# Side-chain replacements in a nanobody against SdaR

The nanobody covered a mostly helical surface of SdaR, the sugar diacid utilization regulator of Enterobacterales. This surface joined a stretch near the start of the target sequence, rich in charged and polar side chains, to a C-terminal stretch bearing tryptophan, isoleucine and leucine.

Target sequence: MIEVGSKVQPQRQIYYFREMAMLCLFRVLEDSYMVNFFINNVRQLLEHDSGEVLLDTLSSFIANNAEPGKTSLLLGIHRNTLTYRLQQIKKHIQLDPMVFTDLTQLAVSVHCYRRLNPRQSEWIDSLS

Starting nanobody: EVQLVESGGGLVQPGGSLRLSCAASGFYIQNRDSSWVRQAPGKGLEWIGRIDVVDRIKYNPSLKSLVTISRDNSKNTLYLQMNSLRAEDTATYYCATVLRDYSDRLRVYWGQGTTVTVSS

Co-folded model of the target and the binder:
């Protein structure tokens, strides 16, 4: 049997490099003016009444490998509600979460937004 | 390099108005929340309010009627309009933003502050 530790270690090293590459990409994007384009996708969503709920739904959909059944289960909502929300996202941003290339752009947008707007920014609210 | 520079402070009479500015460089204010905070002499920090990426504002309830926060993304500048000023509004006013440092750790970045003195 080929060394199990060797397989695991090379896989672990590749996993670290993959995580580091993605972090570097987002760091470079965040420092560029181009990040404004991706943040604008989230801004267009947040301007609407249900924007926060739709953003959370989109985030969960991306995190669950774009699987509607898994996403609706984890959100505690009916499949029809998920479908409706994904249609509203498409309507507001003009990108279809069910189309892979559009979802790729949305995933970058959501990730950039979450990195630039961490919940820790609300800490300042507690100063008084 | 990240900088926040407050300006517009000064001496003002009670009942007067003042507009403070916070010029940001090294990042884009349009992409994140930014806040105003003040510190009266000998007192702790007091939160004034926070503006988000869609220009929705959360105010400290005790100051809500006295202040207005806005920003101009084309100038990368945050504003604080204060009206009906009182002696108790005498303070150093700061803008603040949470950003990531070189090590990707979250830090609060502050300006140097601008001093407002409300006095006869």

Every structure and every effect on binding came from a model that predicted and scored the interface; nothing was measured. Each step was made on the best design so far, called the baseline, and compared with it. Numbering is sequential along each chain and follows no antibody scheme.

## Step 1: D33L/Y102D

The pair D33L/Y102D, in CDR1 and CDR3, was predicted to be severely damaging. In the starting nanobody, Asp33 hydrogen-bonded to target Ser121 and, through its backbone, to target Asn117, while Tyr102 only grazed target Arg27. The variant could not be placed reliably, so neither replacement could be singled out, and the starting design remained the baseline.

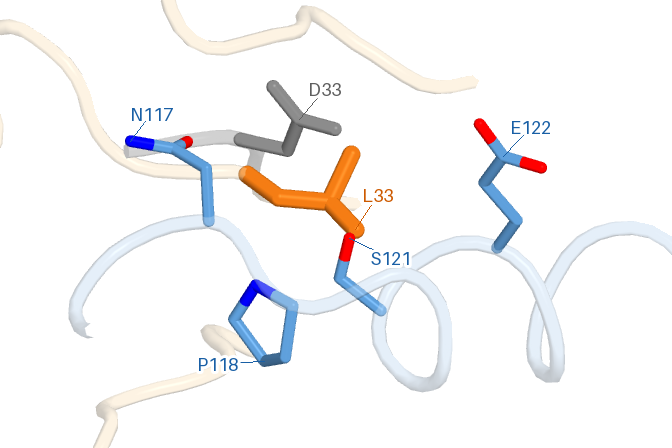
D33L, with the variant laid onto the earlier pose, showing the old side chain in gray, the new one in orange and target Asn117, Pro118, Ser121 and Glu122 in blue. In every panel, a dashed line is a polar contact in that particular model; a bond that most other predictions lack is treated as absent in the text.

## Step 2: V54H

V54H in CDR2 was predicted to be very harmful and was dropped. Binder Val54 had rested against target Arg43, Leu46 and Glu47. A larger, more polar histidine may fit poorly there, although the model gave no trustworthy arrangement in which to check this.

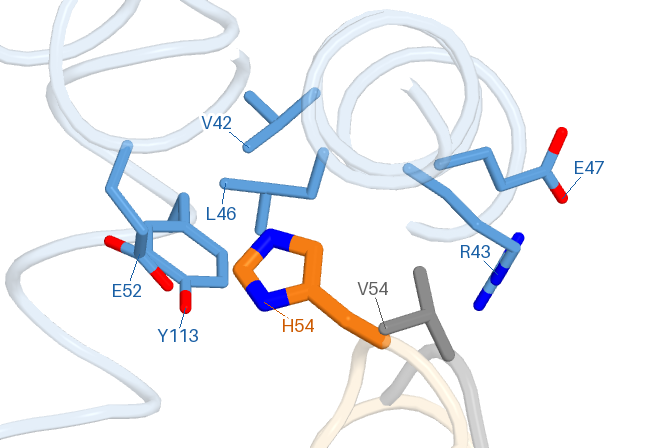
V54H, overlaid on the earlier pose, near target Arg43, Leu46, Glu47 and Tyr113.

## Step 3: D33L

On its own, D33L was superior by the score and entered the baseline. Binder Leu33 gave up the aspartate's hydrogen bonds and packed against target Trp123, whose broad ring is a natural partner for an aliphatic side chain.

The nanobody also shifted. Its Tyr28 reached target Ser32, and its Asn31 left target Ile39 and hydrogen-bonded to the backbone of target Glu30 and Ser32. Binder Gln30 lost its bonds to target Asn36 and Arg43. The benefit may therefore reflect the new seating as well as the new packing. The result also implicated Y102D, alone or in combination, in the loss at step 1.

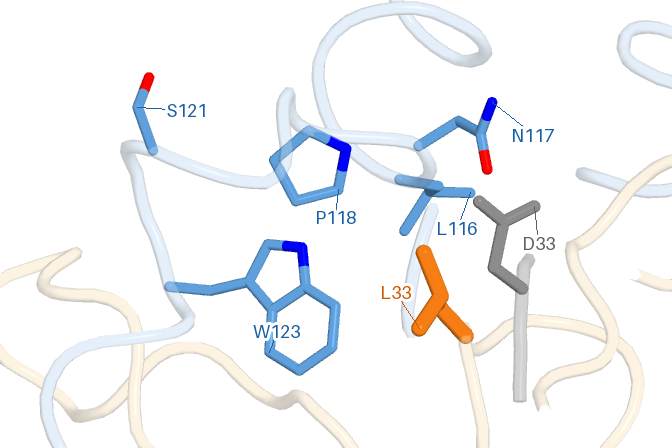
D33L among target Leu116, Asn117, Pro118, Ser121 and Trp123.

## Step 4: R50Y

The CDR2 replacement R50Y was predicted to be advantageous and was carried forward. Binder Arg50, originally paired with target Asp125, had no stable partner in the shifted pose, whereas Tyr50 lay against target Gln120 and Trp123. In the framework, binder Val37 gained contact with target Leu127, and binder Trp47 with target Ile124 and Leu127, although binder Leu106 left the tryptophan. Exchanging an unpaired charge for a ring plausibly helped the target's hydrophobic end settle against the nanobody.

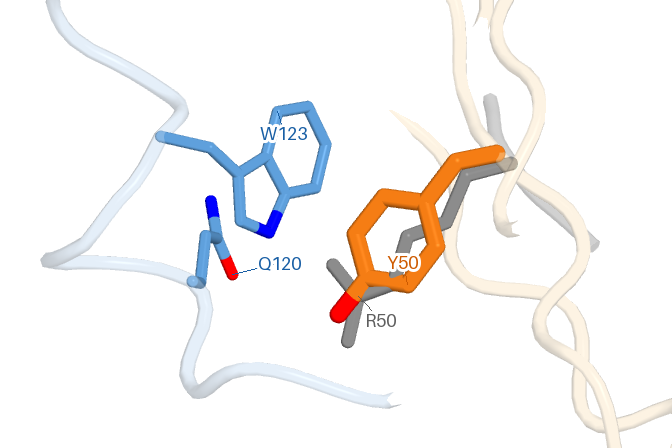
R50Y beside target Gln120 and Trp123.

## Step 5: Y50V

Y50V was inferior by the score, so tyrosine stayed. Binder Val50 still touched target Trp123 but no longer reached Gln120. Binder Trp47 and Leu106 gained contact with that tryptophan, while other packing was lost at target Leu23, Leu46 and Leu127. Hydrophobicity alone seemed insufficient without the reach of the ring.

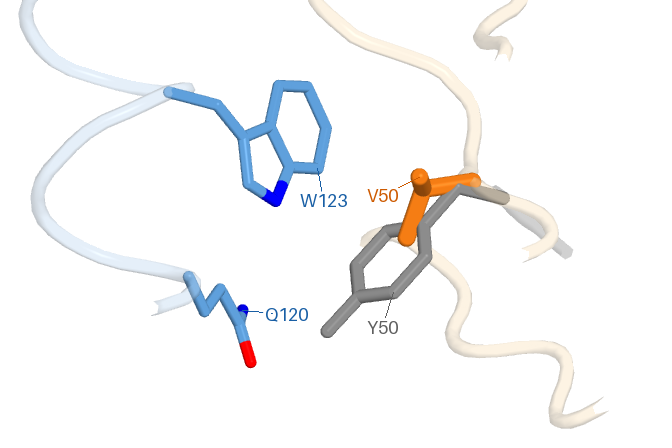
Y50V beside target Gln120 and Trp123.

## Step 6: L33D/R100K

L33D/R100K, a CDR1 reversion with a CDR3 replacement, was predicted to be harmful and was set aside. Binder Asp33 traded packing against target Trp123 for hydrogen bonds to target Asn117 and Gln120, and the pose moved. Binder Arg100 had lain against target Arg115, bonding to its backbone despite their like charges. Lys100 kept a backbone bond there and formed a salt bridge with target Glu122.

The seemingly better charge pairing did not rescue the variant. Losing the leucine was a plausible cause given step 3, but the lysine's own effect was not isolated.

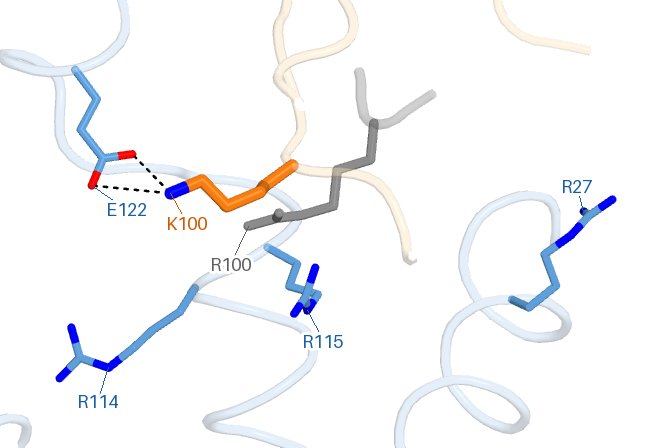
R100K with target Arg27, Arg114, Arg115 and Glu122.

## Step 7: D52N/R56N

Neutralizing two CDR2 charges through D52N/R56N was predicted to be damaging, and the baseline stood. Binder Asn52 retained the aspartate's packing and hydrogen bond with target Asn117. Binder Asn56, however, lost everything the arginine had provided: a salt bridge to target Glu52, packing against target Leu46 and a bond to that leucine's backbone. The contacts pointed toward position 56, without excluding a cost at 52.

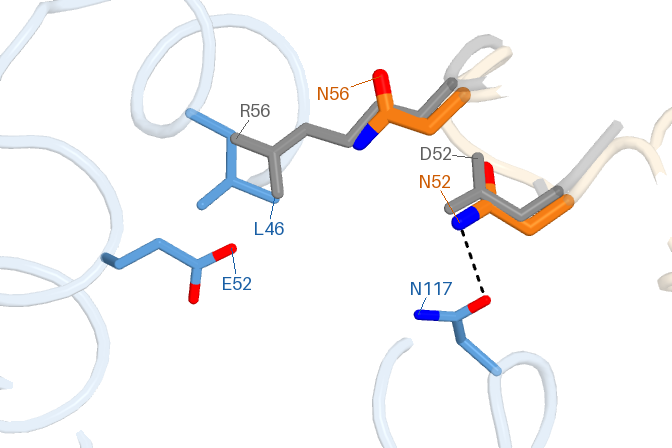
D52N/R56N with target Leu46, Glu52 and Asn117.

## Step 8: N31S/V98I

N31S/V98I, in CDR1 and CDR3, was predicted to be helpful, and both replacements joined the baseline. Binder Asn31 had bonded to the backbone of target Ser32 and packed against Val35, while the smaller serine only skimmed that region. Binder Ile98 kept the valine's contact with target Trp123. Elsewhere, binder Gln30 came to rest on target Asn36, and binder Trp47 left target Leu127.

Serine may have eased the fit of CDR1, or isoleucine's extra carbon may have filled space beside the tryptophan. The credit belonged to the pair.

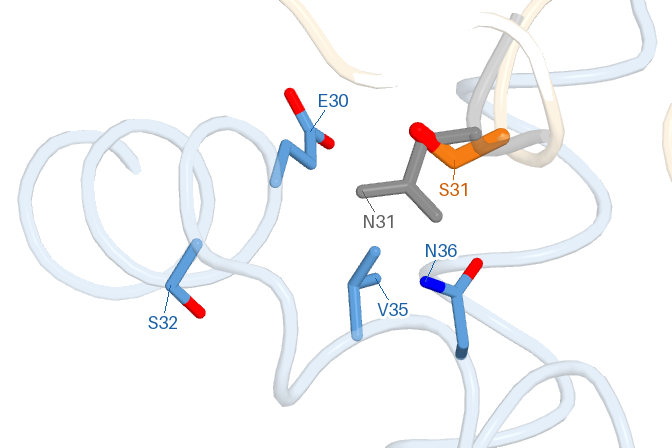
N31S facing target Glu30, Ser32, Val35 and Asn36.

## Step 9: R56Q

R56Q was predicted to be tolerated, with about the same score, and arginine was retained. Binder Gln56 lacked the salt bridge to target Glu52 and only brushed Leu46, and binder Lys58 lost its hydrogen bond to target Gln120. The bridge thus appeared dispensable, as solvent-exposed ion pairs often are. This weakened the simplest reading of step 7, where the cost may instead have come from the shorter asparagine at 56 or from D52N.

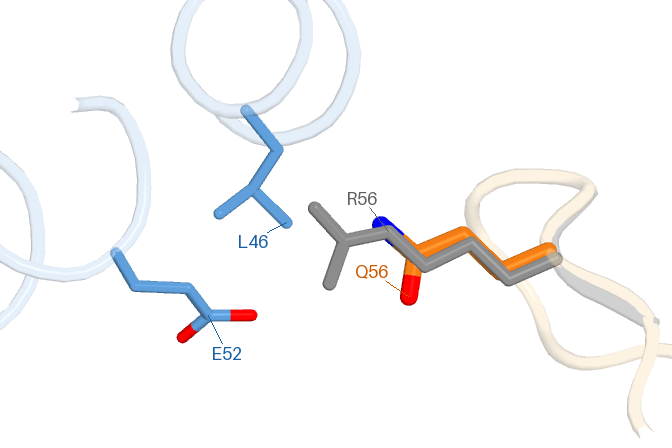
R56Q near target Leu46 and Glu52.

## Step 10: S31N/L106W

The combination S31N/L106W was inferior to the baseline by the score and was not kept. Binder Asn31 recovered its contacts with target Ser32 and Val35. In CDR3, Trp106 spread over target Arg115, Leu116 and Pro118, where leucine had met only the proline. Binder Ile98 also reached that proline, but binder Asp52 lost its hydrogen bond to target Asn117. Broader contact did not make a better design, and either replacement could have been responsible.

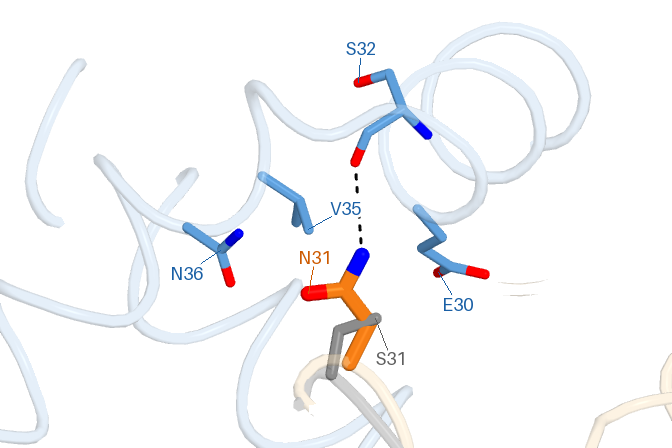
S31N facing target Glu30, Ser32, Val35 and Asn36.

## Step 11: S31R

S31R was predicted to be highly damaging, leaving serine in place. Binder Arg31 gained a hydrogen bond to the backbone of target Asp31, but binder Tyr28 came away from target Ser32 and Tyr33, and binder Gln30 from target Asn36. The long side chain probably disturbed its neighbours in the loop. A preference for a small residue here would also fit both comparisons with asparagine.

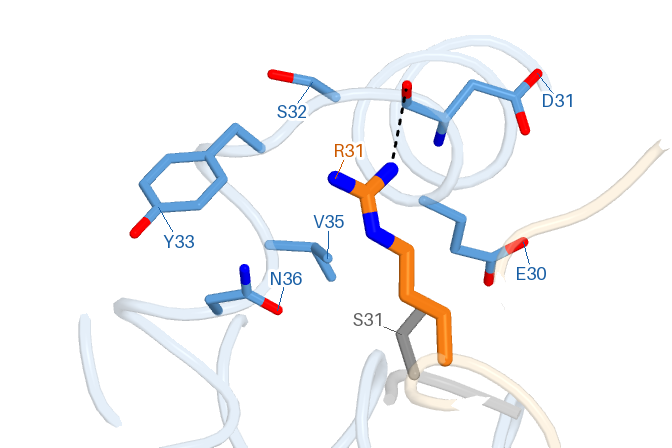
S31R alongside target Glu30, Asp31, Ser32, Tyr33 and Asn36.

## Step 12: Y102S

Y102S in CDR3 was predicted to be harmless but offered no gain, so the baseline was unchanged. Tyrosine and serine alike made only glancing contact with target Arg27, suggesting that the ring contributed little. The trouble in step 1 therefore more likely involved introducing aspartate than removing tyrosine, although the contacts did not show why.

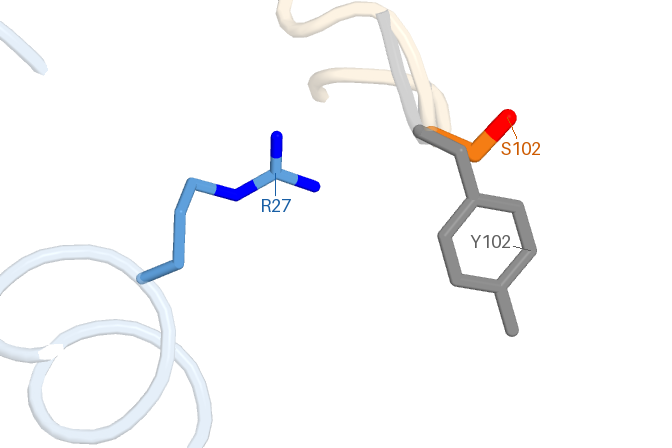
Y102S near target Arg27.

## Step 13: Y50L/R100D

By the score, Y50L/R100D was far inferior, and it was discarded. Binder Leu50 still packed against target Gln120 but lost the hydrogen bond that tyrosine made to it in this baseline, along with the contact to target Trp123. Binder Asp100 formed a salt bridge with target Arg115 in place of the bond to its backbone.

The pose shifted, adding other packing at the target's C-terminal end while separating binder Asp101 and Asp104 from target Arg27. Another acid in this already acidic loop may have been disruptive, but its effect could not be separated from the loss of Tyr50.

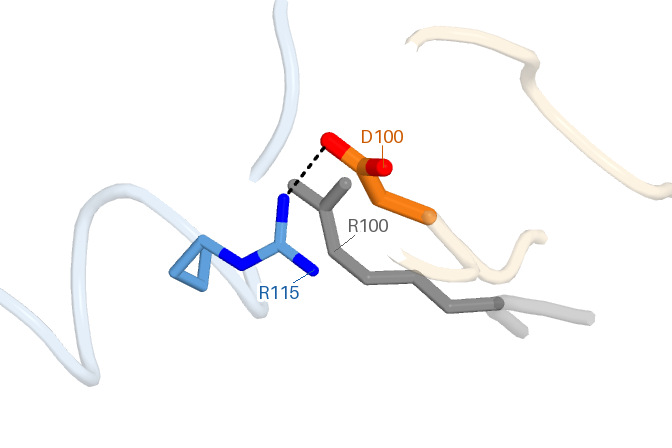
R100D beside target Arg115, with the old binder laid onto the new pose.

## Step 14: Y28F/Y50R

Y28F/Y50R was predicted to be strongly harmful and was not adopted. In CDR1, Phe28 preserved the packing against target Ser32 and Tyr33, whereas binder Arg50 again found no lasting partner. The nanobody moved, its Arg32 losing target Asp31 and Leu116 and its Val37 losing target Leu127. Together with step 4, this suggested position 50 as the main cause.

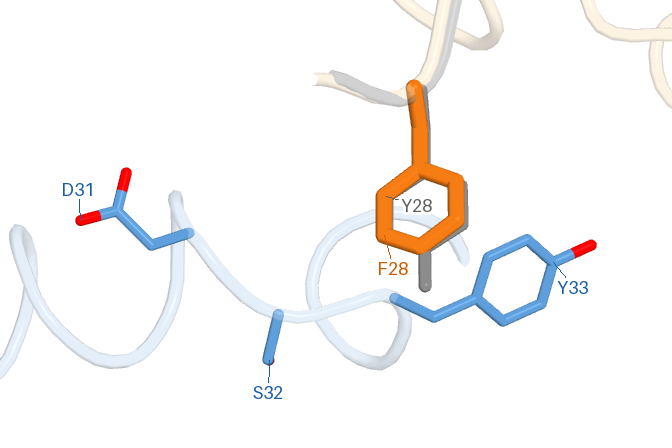
Y28F with target Asp31, Ser32 and Tyr33.

## Step 15: Y28F

Y28F alone was predicted to be tolerated, scoring about level with the baseline, which kept tyrosine. Either ring lay against target Ser32 and Tyr33, so the hydroxyl seemed unnecessary. This strengthened the case that Y50R had driven the preceding loss.

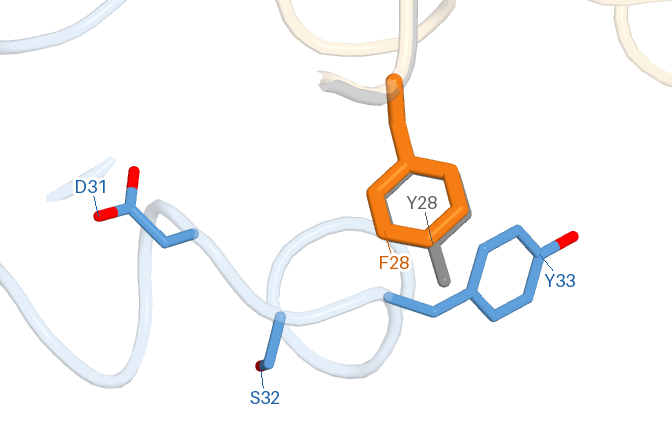
Y28F next to target Asp31, Ser32 and Tyr33.

## Step 16: D52R

The CDR2 charge reversal D52R was greatly inferior by the score, and aspartate stayed. Binder Arg52 abandoned target Asn117, bonding instead to the backbone of target Pro118 and lying against Arg119. In the altered pose CDR1 found new contacts, but binder Arg32 lost its salt bridge to target Asp31 and binder Val53 left target Leu116. The site appeared to suit a short hydrogen-bond acceptor, though size and charge had changed together.

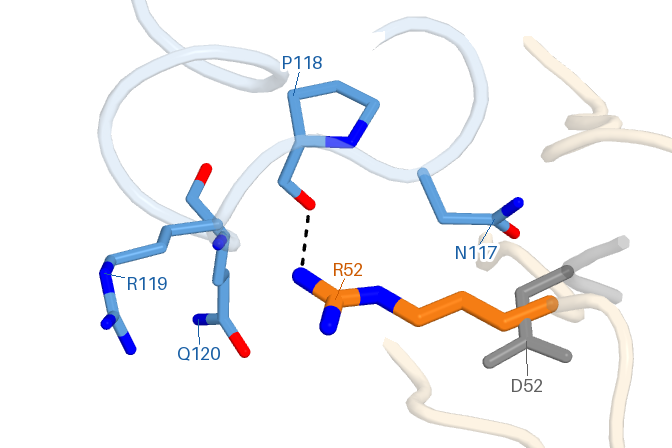
D52R with target Asn117, Pro118, Arg119 and Gln120.

## Step 17: L33Y

L33Y was predicted to be very damaging, and leucine was retained. Binder Tyr33 still met target Trp123 and extended to Asn117 and Pro118, while binder Ser31 gained contacts with target Asn36 and Ile39. However, binder Asp52 lost its hydrogen bond to target Asn117, and binder Arg32 parted from target Asp31 and Leu116. The bulky ring probably crowded interactions that leucine left room for.

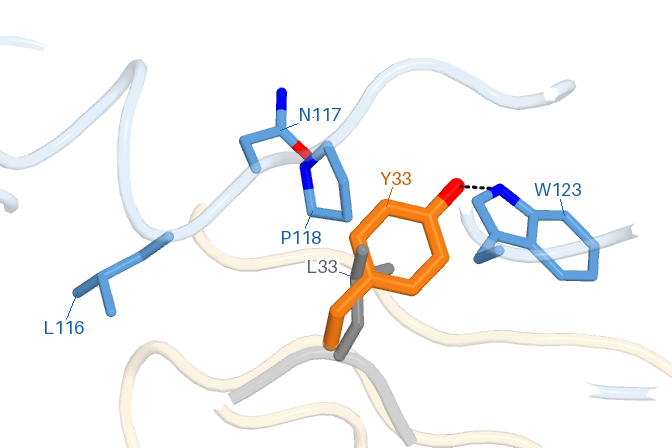
L33Y among target Leu116, Asn117, Pro118 and Trp123.

## The resulting design: N31S/D33L/R50Y/V98I

The best design was the baseline set at step 8. It was far superior to the starting nanobody by the score, and its interface was predicted with confidence.

Final nanobody: EVQLVESGGGLVQPGGSLRLSCAASGFYIQSRLSSWVRQAPGKGLEWIGYIDVVDRIKYNPSLKSLVTISRDNSKNTLYLQMNSLRAEDTATYYCATILRDYSDRLRVYWGQGTTVTVSS

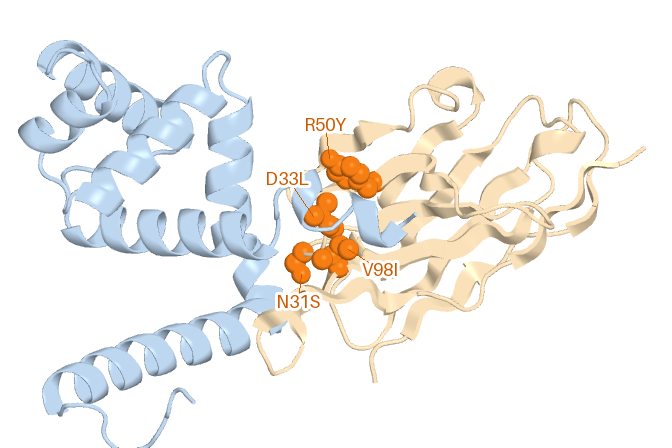
The whole final complex, with the target in pale blue, the binder in pale orange and the side chains of N31S/D33L/R50Y/V98I as orange spheres.

## What the predictions favored for SdaR

The predictions favored nonpolar packing around target Trp123, supplied by a medium-sized aliphatic residue at binder position 33 and a tyrosine at 50 that also reached target Gln120. These choices had the most direct support. Binder Ile98 joined that cluster, though it was favored only jointly with a small serine at 31. Binder Val37, Leu45, Trp47, Val108 and Trp110 covered target Ile124 and Leu127 but were never varied.

In CDR2, the favored design kept a short acceptor, Asp52, against target Asn117 and a compact hydrophobe, Val54, against target Leu46. Binder Arg32 paired with target Asp31, a bridge lost in several inferior variants, and binder Asp104 with target Arg27 and Arg115. Binder Arg100 remained despite its like-charged neighbour, with alternatives tested only in pairs. There was latitude for phenylalanine at binder position 28, glutamine at 56 and serine at 102.

The predictions argued against arginine at binder positions 31, 50 and 52, aspartate or tyrosine at 33, valine at 50, histidine at 54 and probably aspartate at 102. Added bulk or a new salt bridge often came with lost contacts elsewhere, and the predictions favored side chains that fitted their site and left their neighbours room.